A lone tyrosine sits on a loop at one end of this binding site, offering a flat ring and a hydroxyl beside an asparagine and a leucine. Nearby runs a helix with a stripe of isoleucines, leucines and valines, edged by lysines and an arginine. The target is a dehydratase medium subunit from Clostridiaceae, and the binder was a 66-residue helical miniprotein. No measurements back the structures or outcomes here; all are computed predictions.

Target sequence: MIANNLEMPCIFVCVKNFKEALLKEILAGIEEEGIPYSVKNMSLSEDSILREVYVKAQESRMGIAIGVMEDRIVLHYNKLKEEKPLIDMKLNLYEKEKARIIGCNAARLYKTMPFKNIESVNMELIEKIRASVISVIDKLNIKIT

Starting binder: SPYMEGFTDDEKEQIILLADRFDEVFRELGINISTEKVYRITFEFFRQNGMTDDIEALAEFLLENR

Computed backbone of the complex, before any changes:
Amino acid sequence: MIANNLEMPCIFVCVKNFKEALLKEILAGIEEEGIPYSVKNMSLSEDSILREVYVKAQESRMGIAIGVMEDRIVLHYNKLKEEKPLIDMKLNLYEKEKARIIGCNAARLYKTMPFKNIESVNMELIEKIRASVISVIDKLNIKIT
Amino acid sequence: SPYMEGFTDDEKEQIILLADRFDEVFRELGINISTEKVYRITFEFFRQNGMTDDIEALAEFLLENR
Repeated sequence: MIANNLEMPCIFVCVKNFKEALLKEILAGIEEEGIPYSVKNMSLSEDSILREVYVKAQESRMGIAIGVMEDRIVLHYNKLKEEKPLIDMKLNLYEKEKARIIGCNAARLYKTMPFKNIESVNMELIEKIRASVISVIDKLNIKIT
Repeated sequence: SPYMEGFTDDEKEQIILLADRFDEVFRELGINISTEKVYRITFEFFRQNGMTDDIEALAEFLLENR
């Protein structure tokens, strides 16, 4: 069967037991860049995620798939080797902006656009923390000793 | 470390990441709190509140308990 030729082009987002708030950010990132995606609830494990996401990237007419499982995110591309995805990292609960940027970059990979800088995310978290600390000091009239 | 007991390895890693960032900000702003205390109070916050993403609530807890 030639099912891949009959499906609409899209980025596959393969999901197993992943924090919904982070998933929403990934999808928002893809959507923000104007690229279609299809969410697939799949059986993924630590041992299988690279293989399964790579297979989905090959099935995608856009050649791109994201896999998310627990705290792990994998971005794969059909032109890479199975064991060497473009992104394979842990995504911490507090890294919503990083999740958003990965979604954006998946879409930008298809559009051959420059990637957004994931490494600037720590600067954004530090800025949020600084603002929160200053806000709390001002709000509560806390004296620093 | 005793204050880390009861958290999964993944949870510890996430809490430590956040504590590191708060410690950096506290050093930058000249807030007098030891690094050990930043970690201990951050873990206590998550023990009391579960794994939340409320940065301002954590900041308030840290400053109140410094």

At the start, the binder's first helix reached from the target's loop, at Asn92, Leu93 and Tyr94, to Ile129 and Val133 on the target's helix. The binder's third helix lay against the target's Val133 and Val136. Each step made one or more swaps in the incumbent, the best binder so far, and was judged against it.

The first step changed Glu13 to Ala, Glu24 to Lys and Leu63 to His, and the prediction suggested poorer binding. No reliable pose emerged. In the incumbent, Glu13 formed a salt bridge with the target's Lys90, Glu24 grazed its Ile126, and Leu63 nestled against its Val133, Val136 and Ile142. A polar histidine may suit that greasy patch badly, though the swaps could not be separated.

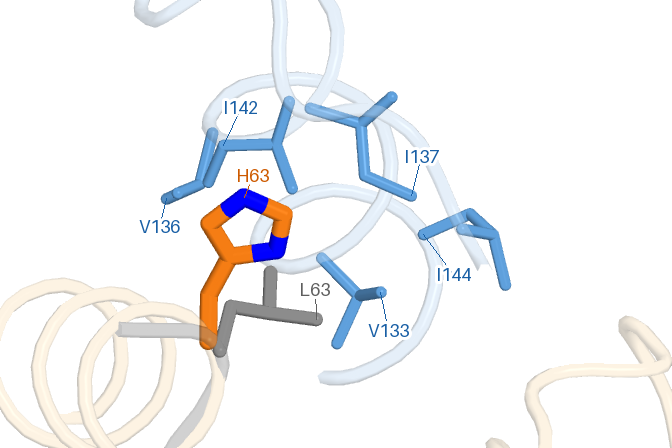
Leu63 to His, overlaid on the earlier pose near Val133, Val136 and Ile142, with the old side chain gray, the new one orange and target residues blue. Each close-up shows one of several predicted models, with close polar atoms joined by dashes; the discussion ignores those that don't recur across predictions.

Glu56 to Leu, on its own, made predicted binding much weaker. The glutamate had paired with the target's Lys139, and without it the binder could not be placed with confidence. Leucine offers neither charge nor hydrogen bonds, so this edge of the site probably prefers a polar partner.

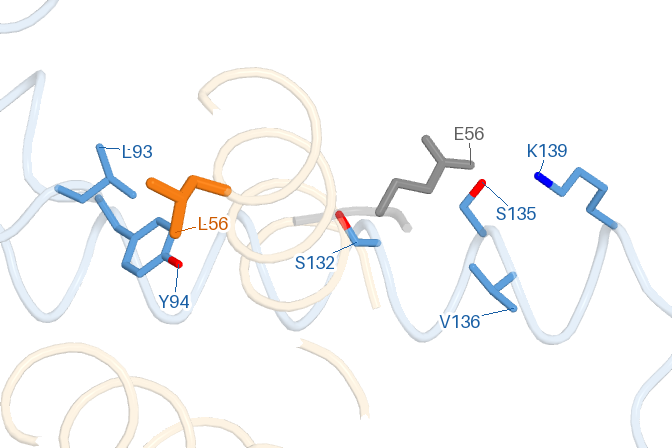
Glu56 to Leu, overlaid on the earlier pose near the target's Ser135, Val136 and Lys139.

Gln14 to His appeared to boost modelled binding greatly. Glutamine had touched the target's Asn92 and Leu93, hydrogen bonding to the latter's backbone. Histidine lay against Tyr94 instead, as did the binder's Glu11. The binder's Asp10 took over the backbone bond and left an unfavorable spot near the target's negatively charged Asp71. That better fit along the loop apparently outweighed losing Glu13's salt bridge, and this became the incumbent.

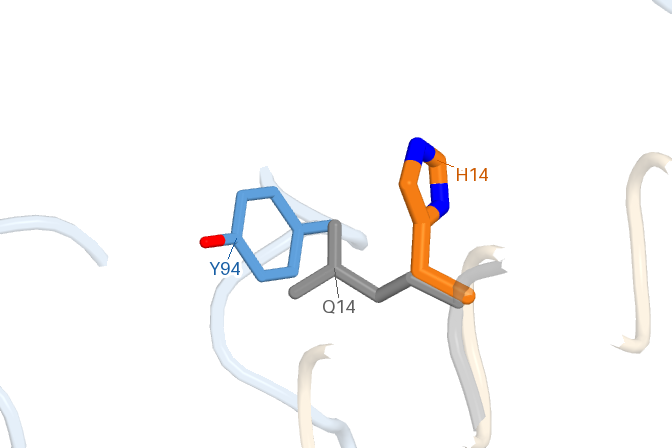
Gln14 to His beside the target's Tyr94, with the old binder overlaid on the new pose.

Given Leu29 to Val, Ala59 to Ile and Glu60 to Phe, predicted binding stayed about level. Ile59 added contact with the target's Val136, and Phe60 traded a salt bridge to Lys139 for contact with Leu140. The shorter Val29 only skimmed Val133, and the binder's Ile55 and Glu56 lost contacts. Gains and losses may have cancelled, and the incumbent stayed.

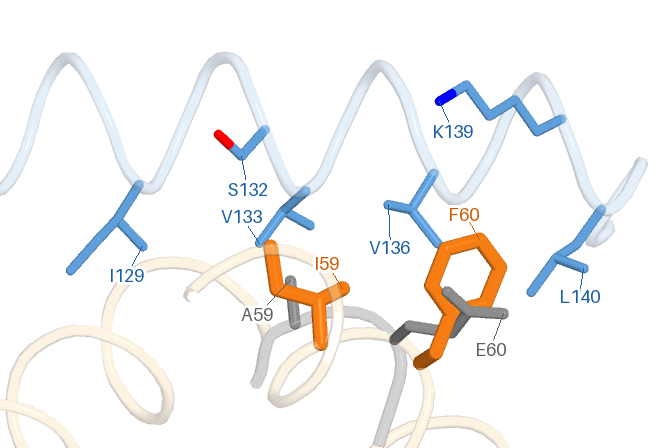
Ala59 to Ile and Glu60 to Phe near the target's Ser132, Val133, Val136, Lys139 and Leu140.

Modelling Glu11 to Asp, His14 to Tyr and Phe22 to Met suggested poorer binding. Asp11 hydrogen bonded to the target's Tyr94 and Tyr14 still leaned on it, but Met22 held only Ile129, where phenylalanine had also covered Val133. The binder's Asp10 lost its backbone bond to the loop, which may have contributed.

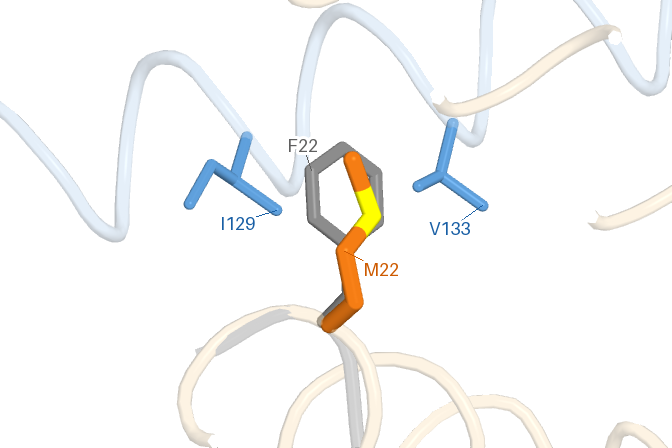
Phe22 to Met beside the target's Ile129 and Val133.

Asp10 to Trp, Leu63 to Phe and Glu64 to Lys made computed binding weaker. Tryptophan spread over the target's loop and bonded to the backbone of Leu91, but gave up aspartate's salt bridge with the target's Lys19 and its bond to Leu93. Phe63 reached more of the target's hydrophobic stripe, while Lys64 drew back from Leu140. The added bulk seemingly did not repay the lost polar contacts.

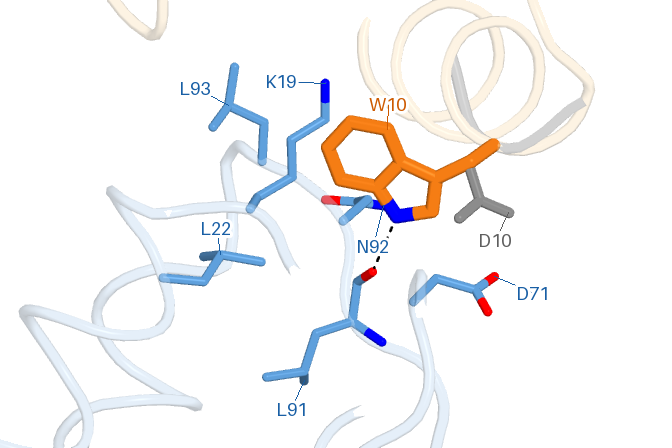
Asp10 to Trp near the target's Lys19, Asp71 and Leu91 to Leu93, with the old binder overlaid on the new pose.

His14 to Tyr, Glu28 to Tyr and Ala59 to Met appeared to compromise predicted binding severely, leaving no trustworthy pose. Glu28 had formed a salt bridge with the target's Arg130, and Ala59 had sat against its Ser132 and Val133. Lost charge or crowding could be responsible, although Tyr14 and a larger residue at 59 had each been accommodated in earlier poses.

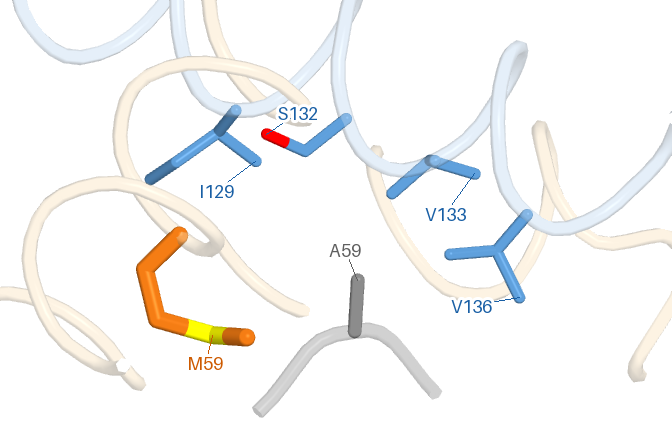
Ala59 to Met, overlaid on the earlier pose near the target's Ser132, Val133 and Val136.

With Asp10 to Lys alone, expected binding dropped sharply. Aspartate had paired with the target's Lys19 and bonded to the Leu93 backbone, whereas lysine merely brushed the loop. The binder's Glu11 and Leu17 lost contacts too. Reversing the charge probably turned attraction to Lys19 into repulsion, and lysine's amine cannot accept a backbone hydrogen bond.

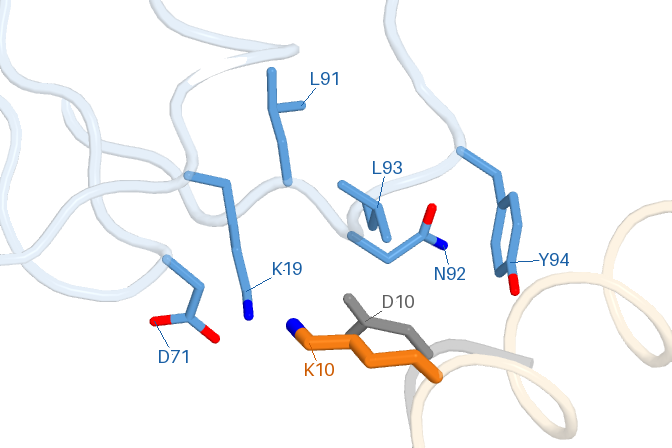
Asp10 to Lys near the target's Lys19, Asp71 and Leu91 to Tyr94.

The prediction for Glu11 to Tyr, Phe22 to Tyr and Glu24 to Asn pointed to poorer binding. Both tyrosines kept their predecessors' partners on the target, Tyr94 for the first and Ile129 and Val133 for the second, while Asn24 made no lasting contact. The binder's Asp10 again lost its hold on Asn92 and the Leu93 backbone, a plausible cost.

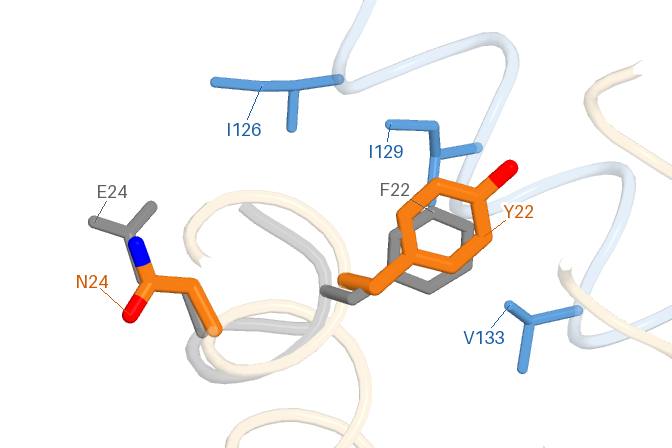
Phe22 to Tyr and Glu24 to Asn near the target's Ile126, Ile129 and Val133.

Glu13 to Arg, Leu18 to Val and Ile55 to Leu made modelled binding weaker. Glu13 had hydrogen bonded to the target's Asn92, but arginine lay on a different patch, around Tyr77, Leu109 and Thr112. The binder's Asp10 lost its salt bridge and backbone bond, Val18 no longer reached the target's Leu125, and Leu55 kept isoleucine's partners. The shifted arrangement seems to have been a poor trade.

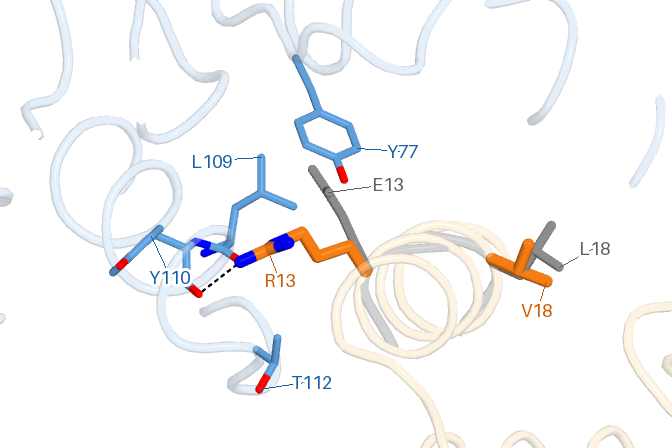
Glu13 to Arg and Leu18 to Val, with the target's Tyr77, Leu109, Tyr110 and Thr112 and the old binder overlaid on the new pose.

His14 to Val, Leu29 to Tyr and Arg66 to Met appeared to do heavy damage to predicted binding. The original residues had rested on the target's Tyr94, Val133 and Ile142, respectively. With all three replaced and no dependable pose to inspect, the cause remained open.

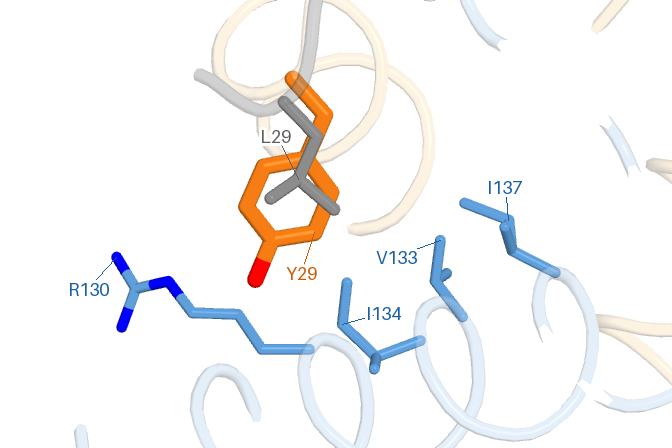
Leu29 to Tyr near the target's Arg130, Val133, Ile134 and Ile137.

Given Glu11 to Asn, Leu29 to Glu and Arg66 to Met, computed binding fell steeply. Asn11 hydrogen bonded to the target's Tyr94, and Glu29 formed a salt bridge with Arg130 in place of leucine's contact with Val133. Met66 let go of Ile142, and the binder's Asp10 lost its backbone bond. The new polar links apparently could not offset those losses.

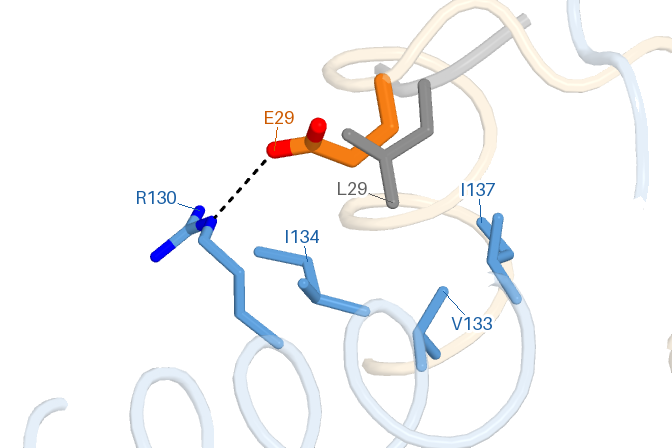
Leu29 to Glu near the target's Arg130, Val133, Ile134 and Ile137.

Modelling Glu13 to Ser, Leu17 to Asn and Ile31 to Val suggested better binding, making this the incumbent. Serine kept the hydrogen bond to the target's Asn92 with a shorter, uncharged side chain. Asn17 only grazed Leu125, where leucine had made firm contact, and Val31 stayed peripheral. The binder's Leu63 regained the target's Val133, but the contacts do not clearly explain the gain.

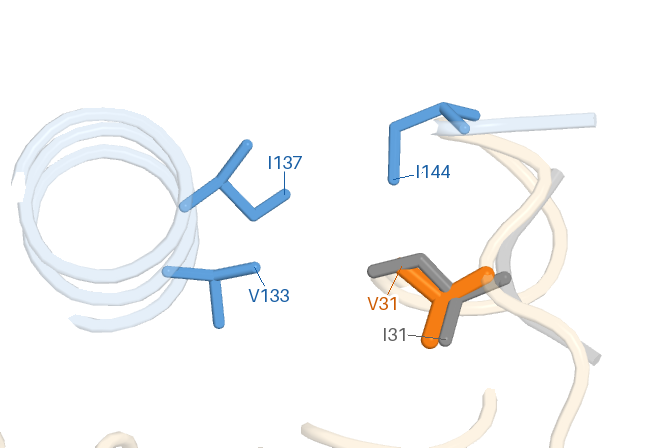
Ile31 to Val near the target's Val133, Ile137 and Ile144.

Glu60 to Tyr, by itself, made predicted binding weaker. Like the earlier phenylalanine, the ring touched the target's Val136 and Leu140 and gave up the salt bridge to Lys139. Glutamate probably suits this spot because its stem can lie on the valine while its tip meets the lysine. In the earlier level result, the accompanying swaps may have masked a cost.

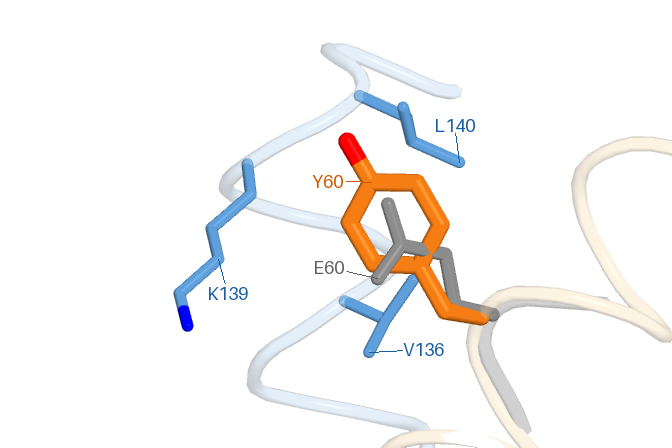
Glu60 to Tyr near the target's Val136, Lys139 and Leu140.

Phe22 to Met, Glu28 to Asp and Glu64 to Asn appeared to compromise modelled binding. This time methionine kept both of the target's Ile129 and Val133, and Asn64 remained marginal. Asp28 preserved the salt bridge to Arg130 but no longer lay along it. The binder's Ala59 and Leu63 also lost contacts, hinting at a looser fit.

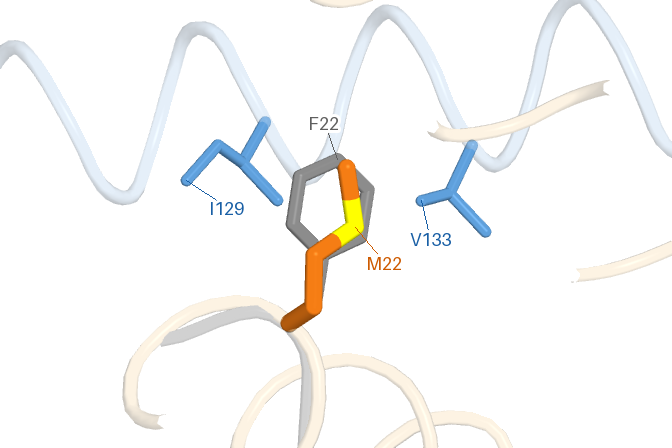
Phe22 to Met against the target's Ile129 and Val133.

With His14 to Arg, Arg21 to His and Val25 to Ala, expected binding dropped a long way. His21 kept arginine's partners, but Arg14 left the target's Tyr94, and Ala25 just skimmed Ile129, where valine had filled the space among Ile129, Arg130 and Val133. The binder's Asp10 lost its polar links too, so the interface probably suffered at both loop and helix.

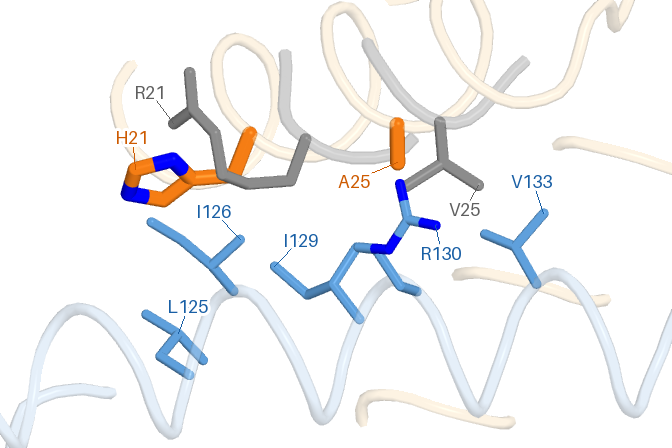
Arg21 to His and Val25 to Ala near the target's Ile126, Ile129, Arg130 and Val133.

The prediction for Leu18 to Phe, Gly30 to His and Ile55 to Val suggested poorer binding. Phe18 still met the target's Leu125, His30 still brushed Ile144, and Val55 still touched Lys128 and Ile129. These unchanged contacts do not account for the decline.

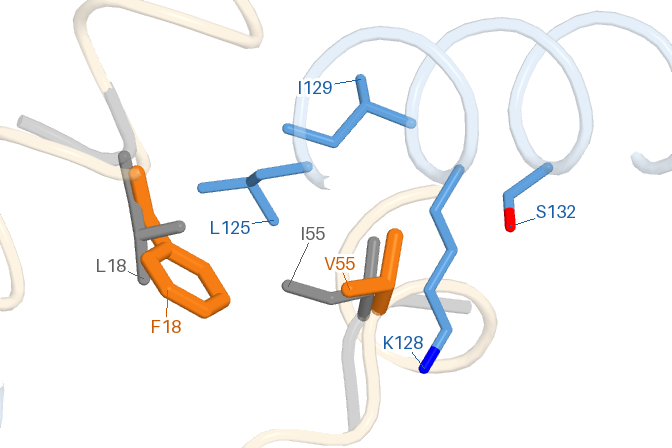
Ile55 to Val and Leu18 to Phe near the target's Leu125, Lys128 and Ile129.

Arg21 to Lys, Asp23 to Ile and Arg27 to Lys made predicted binding stronger, and this became the incumbent. Lys21 kept the target's Ile126 and Ile129 and added Asn122 and Leu125, perhaps because its slim chain lay more easily along the helix. Positions 23 and 27 made no lasting target contact before or after, though indirect help from them cannot be excluded.

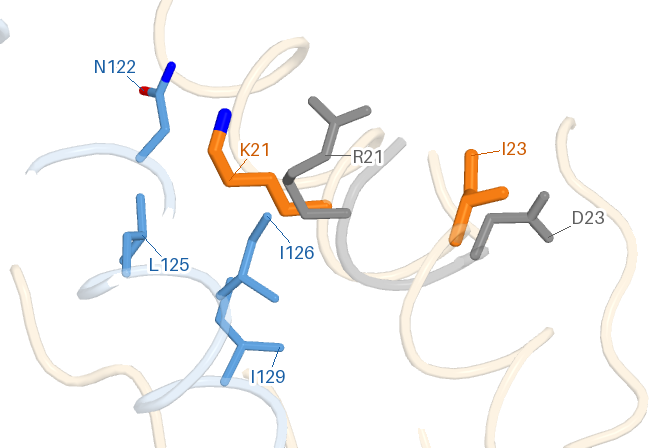
Arg21 to Lys and Asp23 to Ile, with the target's Asn122, Leu125, Ile126 and Ile129.

That design was the best overall, with a confidently modelled interface and far better predicted binding than the start. It carried Gln14 to His, then Glu13 to Ser, Leu17 to Asn and Ile31 to Val, then Arg21 to Lys, Asp23 to Ile and Arg27 to Lys.

Final binder: SPYMEGFTDDEKSHIINLADKFIEVFKELGVNISTEKVYRITFEFFRQNGMTDDIEALAEFLLENR

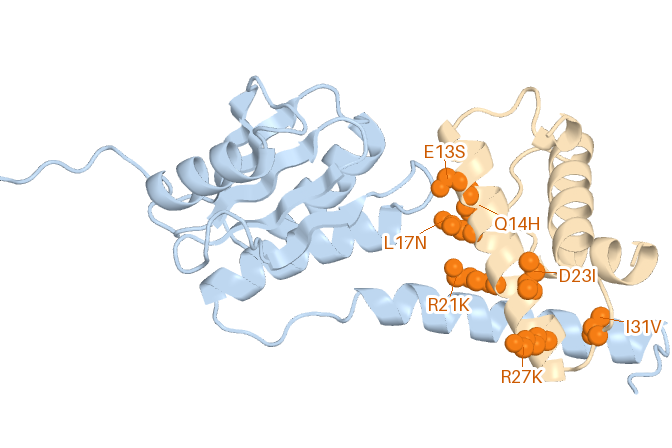
The final complex, with the target pale blue, the binder pale orange and side chains that differ from the start as orange spheres.

At the target's loop, the predictions favor histidine at binder position 14 against Tyr94, and aspartate at 10 to meet Lys19 and the Leu93 backbone. Single swaps support both choices. Serine at 13 can supply a hydrogen bond to Asn92.

Along the target's helix, the favored design covers the stripe from Leu125 to Val136 with hydrophobic side chains at binder positions 18, 22, 25, 26, 29, 55, 59 and 63, plus the stem of Lys21. Most of that evidence comes from grouped swaps. At the edges, the predictions favor glutamates: binder position 28 by the target's Arg130, and 56 and 60 by its Ser135 and Lys139. They argue against a positive charge at 10, trading those edge glutamates for greasy or aromatic residues, thinning the hydrophobic cover over Val133, and changes that pull Asp10 off the loop.